Side-chain replacements in a nanobody against the molybdopterin synthase sulfur carrier subunit

A glutamate sits on one strand of the molybdopterin synthase sulfur carrier subunit, placing a negative charge beside a nonpolar patch of leucine and phenylalanine. This protein is the target, and the binder is a nanobody designed against that mixed surface. All structures and binding outcomes here are computed predictions, and none has been checked by experiment.

Target sequence: MFLHCKLIMNSSGCRSSEVKGNTVRTCDREECVYSRAAFMKSEVLVLYFAKSAELTGIKSETISVQSELSTLQLWQELEKLHPKLSAVRDQVVLAVRQEYVSLGDQRVILRDGDEVAIIPPLSGG

Starting nanobody: QLQLVESGGGLVQAGGSMRLSCAASRNIEDLNMGWHRQAPGKQRELVAKILYEATIYADSVKGRFTISRDNTKNTVYLQMNSLKVEDTAVYYCAAHEILLGEPYWGQGTQVTVSS

Here is the predicted structure of the unmutated complex.
């Protein structure tokens, strides 16, 4: 798990709060969000294009996923929901909030209402 | 190129209901349509989005507001029930083509909820 805040535990400056059932902790001088931050979930709108829409049988859906994760982890969550998507894994491009992202170790932060598009190649129909 | 015209706003008593409409100048079937609002002194915030059958709502309005659309009328709706004073804001219709950047915005409609 990726708690990348400095654990400079100034106990006088650390606070806890809840956001959507997740616990969020903020420290004064090295502000970070940890504890349950890596397990926070966001509801995102997923769009499926071309072959990916055929493989899933839908054009869009709302899913709940970790708020911060790698683009590969995001893809794997979608494959769990739609196993046939594995057919396009090596060819697909994702767009998060209309920005193209590579599948891999790149981290993205998702918020409620964000859009994730699954864009397989269109050539070959 | 895409024009959005909101209507249906006005004054309503707390606990009441109101329906906003957003008429688009062209077909909306493949557009990401949504409602945002901006209260005085606050930043504009997402209220609801709809694309095909998928919807997303802000936590503050879940269970009270419903977004829907009628593609034959090129219109998206926001049904607002159990209105609260904190729902007072200018409500903006937004649309964008999928995979494209900035949304198109309407001019907004004022919703005022009185206690």
């Amino acid at each position: 798990m990726f708690l990348h805040c400095k654990l400079i535990m100034n106990s006088s400056g650390c606070r806890s709060s809840e956001v959507k059932g997740n616990t969020v902790r903020t420290c004064d001088r090295e502000e970070c969000v940890y504890s349950r931050a890596a397990f926070m979930k966001s509801e995102v709108l997923v769009l499926y294009f071309a072959k990916s829409a055929e493989l899933t049988g839908i054009k869009s859906e709302t899913i709940s996923v970790q708020s911060e994760l790698s683009t590969l982890q995001l893809w794997q969550e979608l494959e769990k929901l739609h196993p046939k998507l594995s057919a396009v894994r090596d060819q697909v491009v994702l767009a998060v909030r209309q920005e193209y992202v590579s599948l891999g170790d790149q981290r993205v932060i998702l918020r409620d209402g964000d859009e994730v598009a699954i864009i397989p190649p269109l050539s070959g129909g | 190129q895409l024009q959005l015209v909101e209507s249906g706003g006005g004054l309503v008593q707390a606990g009441g209901s109101m329906r906003l409409s957003c008429a688009a100048s062209r077909n909306i079937e493949d557009l990401n349509m949504g409602w945002h609002r901006q209260a005085p002194g606050k930043q504009r915030e997402l209220v609801a989005k709809i694309l095909y059958e998928a919807t997303i709502y802000a936590d503050s309005v879940k269970g009270r507001f419903t977004i829907s659309r009628d593609n034959t009328k090129n219109t998206v709706y926001l049904q607002m029930n159990s209105l609260k004073v904190e729902d007072t804001a200018v409500y903006y219709c937004a649309a964008h083509e999928i995979l494209l950047g900035e949304p198109y915005w309407g001019q907004g409609t004022q919703v005022t909820v009185s206690s």

The glutamate is target E115, and the patch comprises L45, L47 and F49. In the starting model, E115 meets all three of the nanobody's binding loops, through N32 in CDR1, K49 in CDR2 and H96 in CDR3. CDR2 also runs along target residues K59 to T62, while CDR3 reaches target F49 and Q98. Each step alters the parent sequence, meaning the best design so far, and is judged against it.

The first step, Y52→V in CDR2, yields a binder predicted to grip the target far less firmly than the parent sequence. The tyrosine lies against target K59 and S60, and a short, branched valine may be unable to cover that stretch. The variant cannot be placed reliably on the target, so its contacts are unknown. Y52 stays.

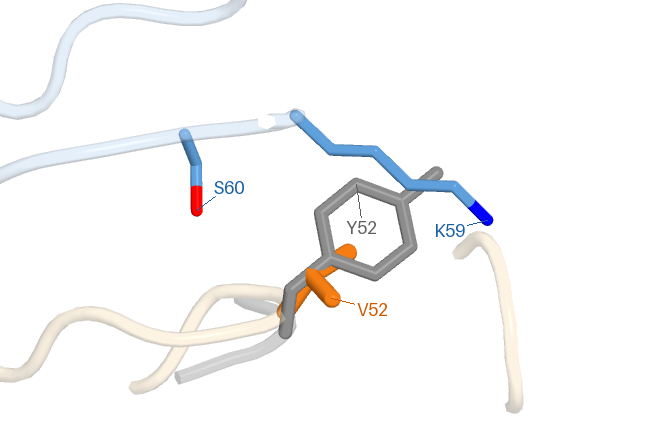
Y52→V laid onto the parent's pose near target K59 and S60, with the old side chain in gray, the new one in orange and target residues in blue. Here and below, any dashes link polar atoms that lie close in one sampled model; a bond that most other predictions lack is treated as absent in the text.

After I98→F in CDR3, predicted binding remains comparable. The isoleucine touches target L47 and F49, whereas the larger ring keeps L47, leaves F49 and reaches A95, E115 and A117. Binder H96 also settles against target Q98. The gains and the loss appear to balance, and the replacement is not kept.

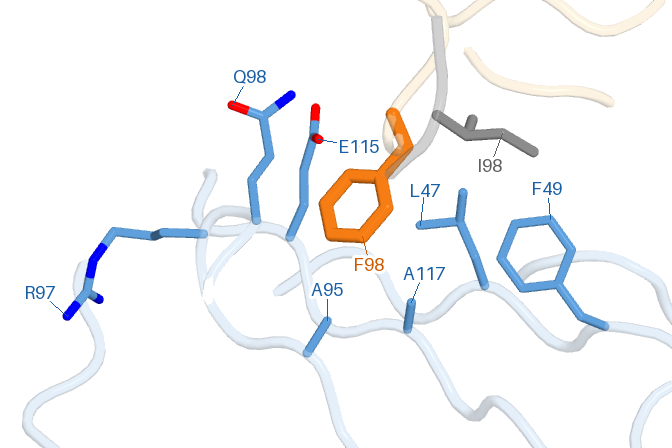
I98→F among target L47, F49, A95, E115 and A117.

The I98→L variant is expected to bind about as well as the parent sequence. Leucine matches isoleucine in size and nonpolar character, and it meets the same target residues, L47 and F49. The salt bridge from binder K49 to target E115 disappears in this model, at no evident overall cost. The parent sequence is unchanged.

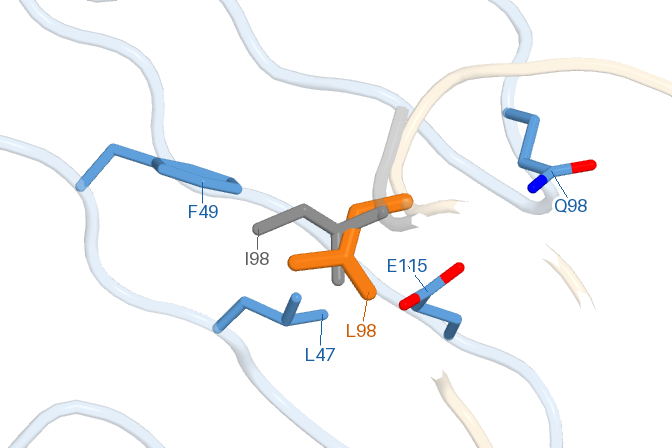
I98→L with target L47, F49, Q98 and E115.

A54→L in CDR2 gives a binder expected to hold the target much less firmly. The alanine sits against target S60 and E61, where the two backbones run close together. No dependable binding arrangement emerges for the variant, but a reasonable inference is that leucine is too bulky for the space. Alanine is retained.

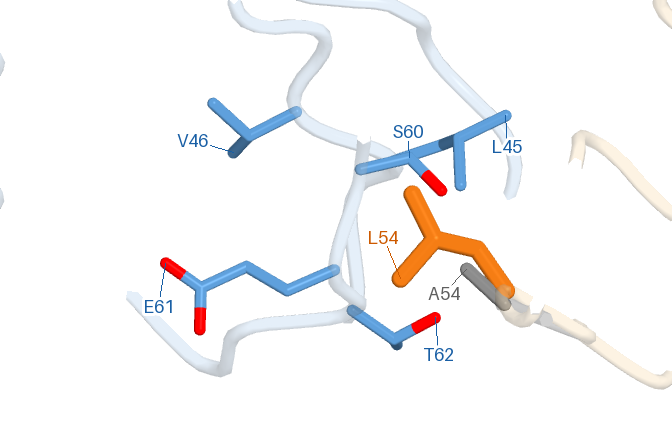
A54→L laid onto the parent's pose, near target S60, E61 and T62.

Modelled binding deteriorates sharply after Y52→E. A glutamate might seem a natural partner for target K59, yet the variant finds no trustworthy position on the target. The tyrosine's broad face against K59 and S60 probably matters more than an opposite charge would, and Y52 is kept.

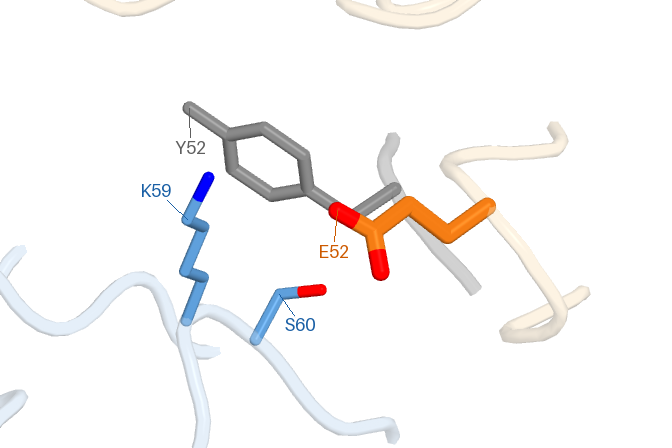
Y52→E beside target K59 and S60.

The I56→Y variant, altered in CDR2, is predicted to bind more avidly than the parent sequence. Isoleucine contacts target E43, V44, L45, T62 and G113. Tyrosine gives up V44 and T62 but adds D112, suggesting that a flat ring better spans the gap between the strand bearing L45 and the loop bearing D112 and G113. Y56 is carried forward.

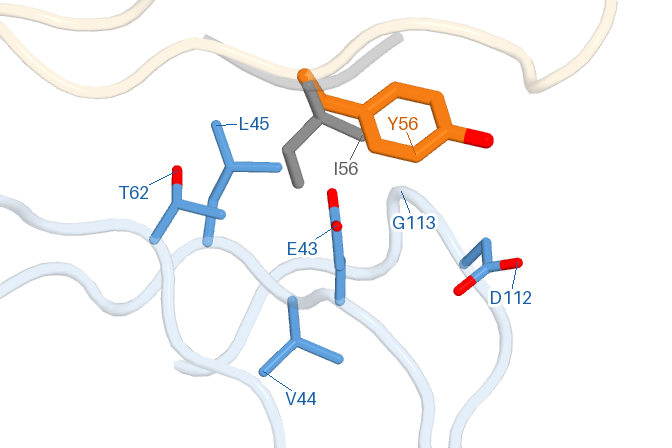
I56→Y with target E43, V44, L45, T62, D112 and G113.

L51→I, also in CDR2, produces a binder with a firmer predicted grip. In the current parent, the leucine side chain rests on target L47. Isoleucine, which branches closer to the backbone, touches target L45 and E115 as well, and the backbone hydrogen bond to target S60 survives. Because the two side chains are isomers, shape is the probable explanation. I51 joins the parent sequence.

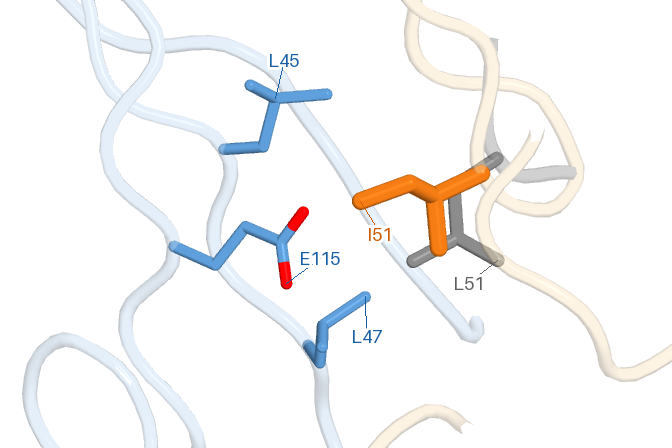
L51→I next to target L45, L47 and E115.

Computed binding improves after H96→R in CDR3. The histidine makes a hydrogen bond to target E115. Arginine forms a salt bridge there, and it also lies along target Q98 and hydrogen-bonds to it. Elsewhere, binder K49 gains contact with target L45, while binder E97 loses a backbone hydrogen bond to Q98. A long, positive hydrogen-bond donor plausibly suits this acidic spot, and R96 is adopted.

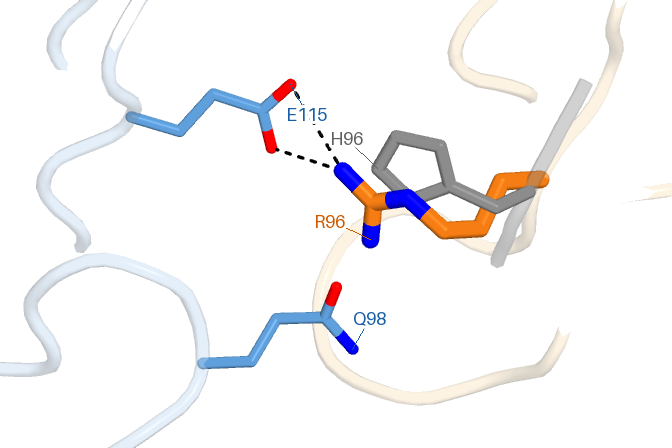
H96→R with target Q98 and E115.

The I51→T variant is expected to bind far less avidly than the parent sequence. Threonine keeps target L47 and the backbone bond to S60, but it loses L45 and trades close packing against E115 for a hydrogen bond. Binder E97 also regains its backbone bond to target Q98. The added polar contacts apparently cannot repay the loss of nonpolar fit, so I51 stays.

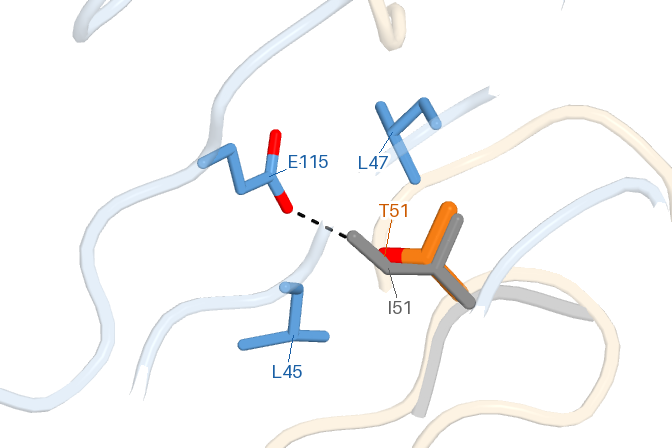
I51→T next to target L45, L47 and E115.

Y56→T yields a binder predicted to grip far more loosely. Of the tyrosine's target partners, E43, L45, D112 and G113, the threonine reaches only L45. Binder I98 also shifts from target L47 to F49. A small polar side chain seems to leave too much of this surface uncovered, and the tyrosine remains.

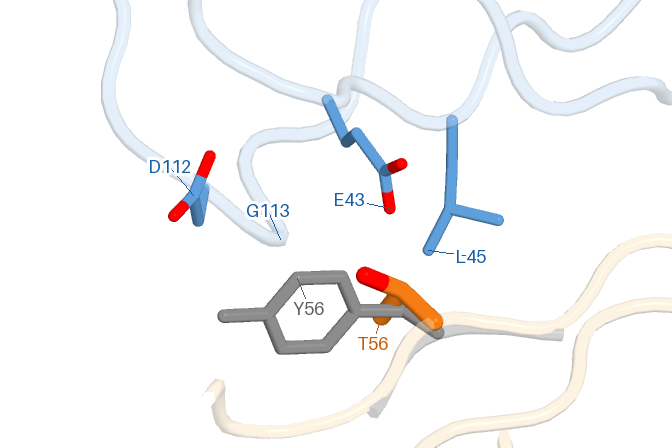
Y56→T with target E43, L45, D112 and G113.

With E53→K and Y56→F made together in CDR2, predicted binding is about the same. Phenylalanine preserves the contacts with target E43, L45, D112 and G113, which suggests that the ring matters more than the hydroxyl. Lysine only grazes target S60, where the glutamate has a backbone hydrogen bond, and binder I98 picks up target F49. Opposing effects could be hidden in the pair, and neither replacement is kept.

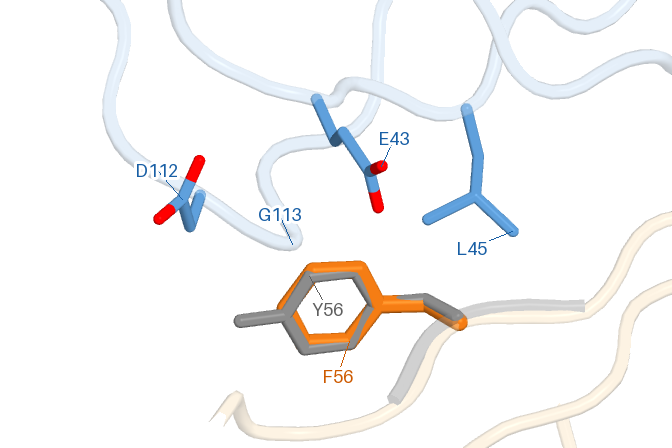
Y56→F with target E43, L45, D112 and G113.

The Y52→T variant is predicted to bind less avidly than the parent sequence. Threonine still touches target K59 and makes a hydrogen bond to S60, in place of the ring's contact with both. Like valine and glutamate, it lacks a broad aromatic face, which may be why all three fall short. Y52 is again retained.

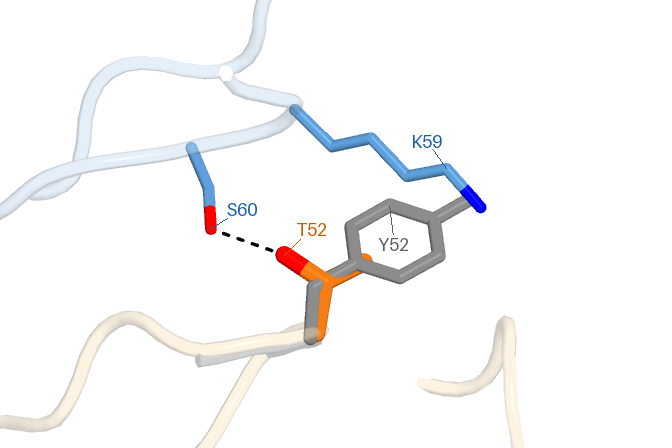
Y52→T beside target K59 and S60.

N32→A in CDR1 gives a binder modelled to hold the target more firmly. The asparagine hydrogen-bonds to target E115, whereas alanine hardly reaches it, so the contacts do not explain the gain. With binder K49 and R96 available to the glutamate, another polar partner may simply be unnecessary. A32 enters the parent sequence.

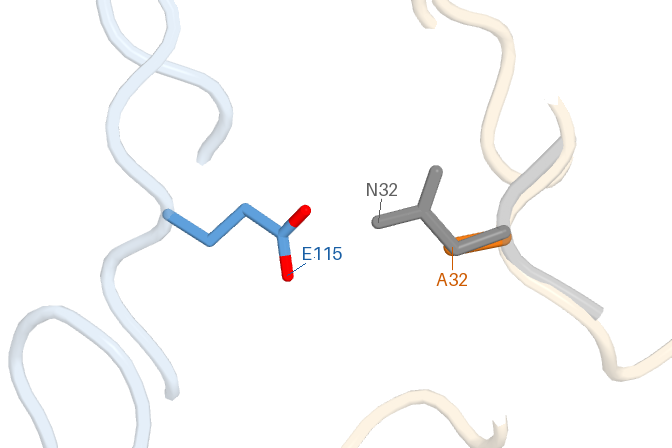
N32→A near target E115.

Predicted binding deteriorates after A32→R is combined with L100→S in CDR3. The new arginine forms a salt bridge with target E115, but binder R96 loses its own bridge and its contact with target Q98. Binder L99 loses a backbone bond to Q98, while binder K49 gains contact with target G113. Position 100 only skims Q98 with either side chain. Competition between the arginines is plausible, although the serine's effect cannot be separated out. Both replacements are dropped.

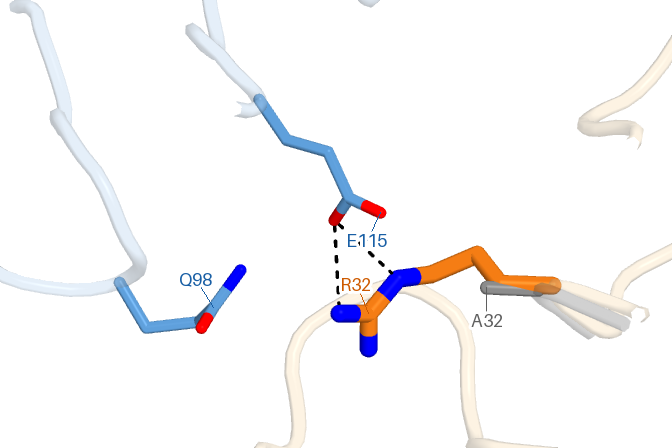
A32→R with target Q98 and E115.

The R96→Y variant is expected to bind less avidly than the parent sequence. Tyrosine scarcely meets target E115, so the salt bridge goes, along with the arginine's contact with Q98. A backbone bond to Q98 passes from binder L99 to L100, and binder D59 is no longer close to the like-charged target D112. Losing the link to E115 probably outweighs that relief, and R96 stays.

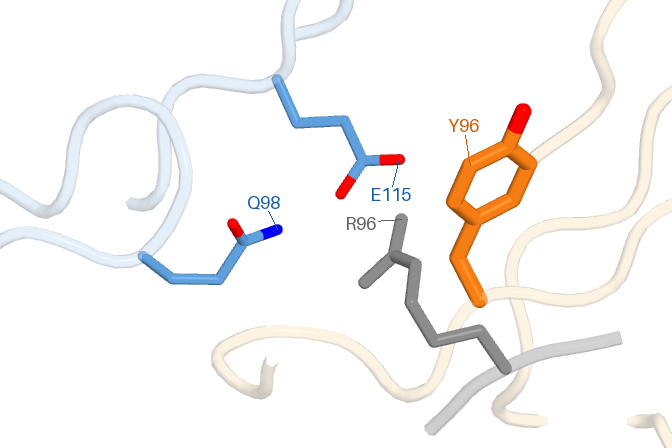
R96→Y with target Q98 and E115.

E53→T yields a binder predicted to grip just as firmly. In this parent, the glutamate hydrogen-bonds to the backbone of target K59, leans on S60 and bonds to S60 through its own backbone. Threonine keeps only a faint touch on S60. The contacts do not explain why this costs so little, and the parent sequence keeps E53.

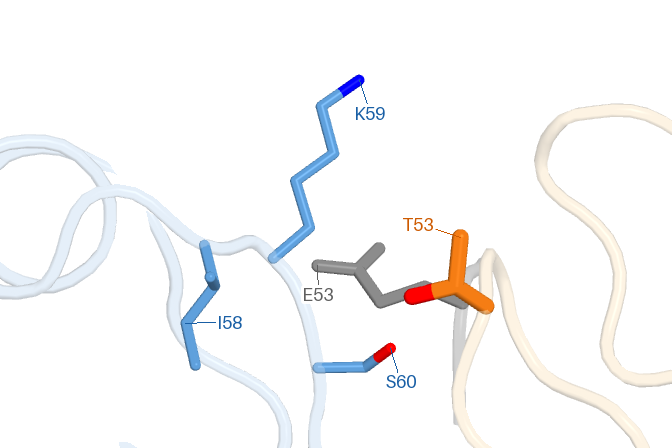
E53→T alongside target I58, K59 and S60.

After R96→I, computed binding falls steeply. Isoleucine makes no salt bridge with target E115 and only brushes Q98, and binder L99 loses its backbone bond to Q98. A short nonpolar side chain has nothing to offer a carboxylate, which is a likely reason for the loss. The arginine is retained.

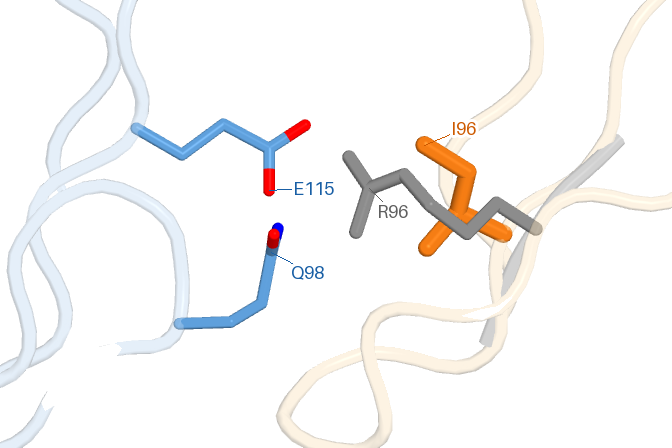
R96→I with target Q98 and E115.

The variant carrying both I98→L and G101→H in CDR3 is expected to bind more avidly than the parent sequence. Position 98 moves from target L47 to F49. Glycine offers only a backbone bond to target Q98, whereas histidine lies against Q98 and E99 and hydrogen-bonds to E99. Binder L99 gives up its backbone bond to Q98. The earlier neutral result for I98→L points toward the histidine, but it comes from a different parent, so the credit stays with the pair. Both are carried forward.

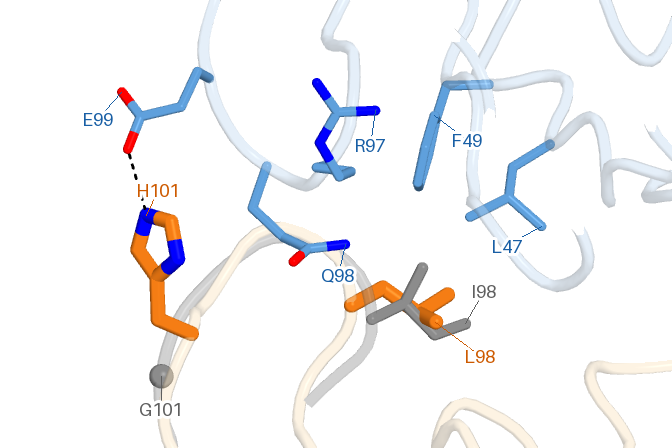
I98→L and G101→H with target L47, F49, R97, Q98 and E99.

R96→H gives a binder whose predicted grip is about as firm as that of the parent sequence. A hydrogen bond to target E115 replaces the salt bridge, while the hydrogen bonds from binder E53 to target K59 and from binder H101 to target E99 are lost. Arginine's earlier advantage therefore seems to depend on the surrounding sequence. Both residues engage E115, as tyrosine and isoleucine do not. R96 remains.

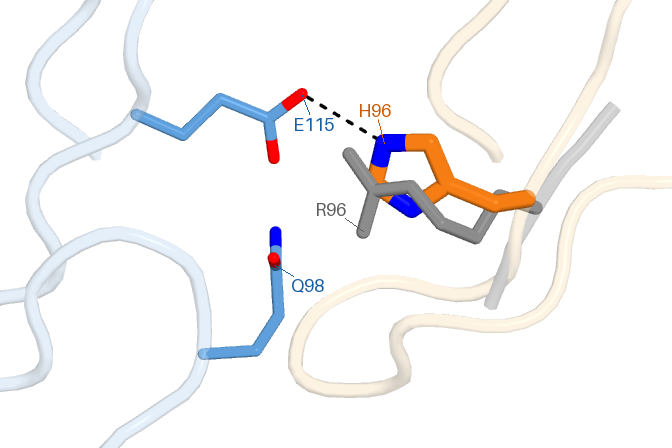
R96→H with target Q98 and E115.

The best design of the series carries N32→A, L51→I, I56→Y, H96→R, I98→L and G101→H. Its interface is modelled with confidence, and it is predicted to bind far better than the starting nanobody.

Final nanobody: QLQLVESGGGLVQAGGSMRLSCAASRNIEDLAMGWHRQAPGKQRELVAKIIYEATYYADSVKGRFTISRDNTKNTVYLQMNSLKVEDTAVYYCAARELLLHEPYWGQGTQVTVSS

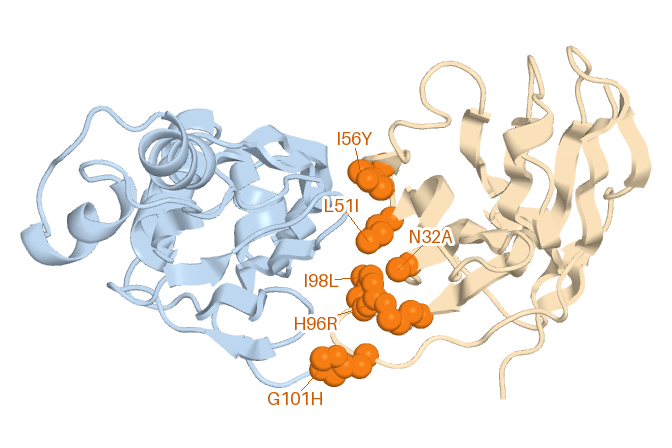
The whole final complex, with the target in pale blue, the binder in pale orange and the side chains that differ from the start as orange spheres.

Against this target, the predictions favor a closely fitted CDR2 whose backbone hydrogen-bonds to target S60 and T62. Its preferred side chains are isoleucine at position 51 over target L45 and L47, tyrosine at 52 against target K59 and S60, a small alanine at 54, and an aromatic ring at 56 reaching target D112 and G113. Binder position 53 appears more tolerant. Nearby, framework K62 forms a salt bridge with target E43, although no step tests its importance.

Around target E115, the favored arrangement has binder K49, an arginine or histidine at 96, and a small alanine at 32. The rest of CDR3 does best with nonpolar side chains at 98 and 99 over target F49, together with a histidine at 101 that reaches target Q98 and E99. The predictions advise against removing the ring at binder position 52, adding bulk at 54, putting a small polar residue at 51 or 56, and choosing a side chain at 96 that cannot engage E115. A further arginine at 32 is suspect as well, since a new salt bridge may be worth less than the contacts it displaces.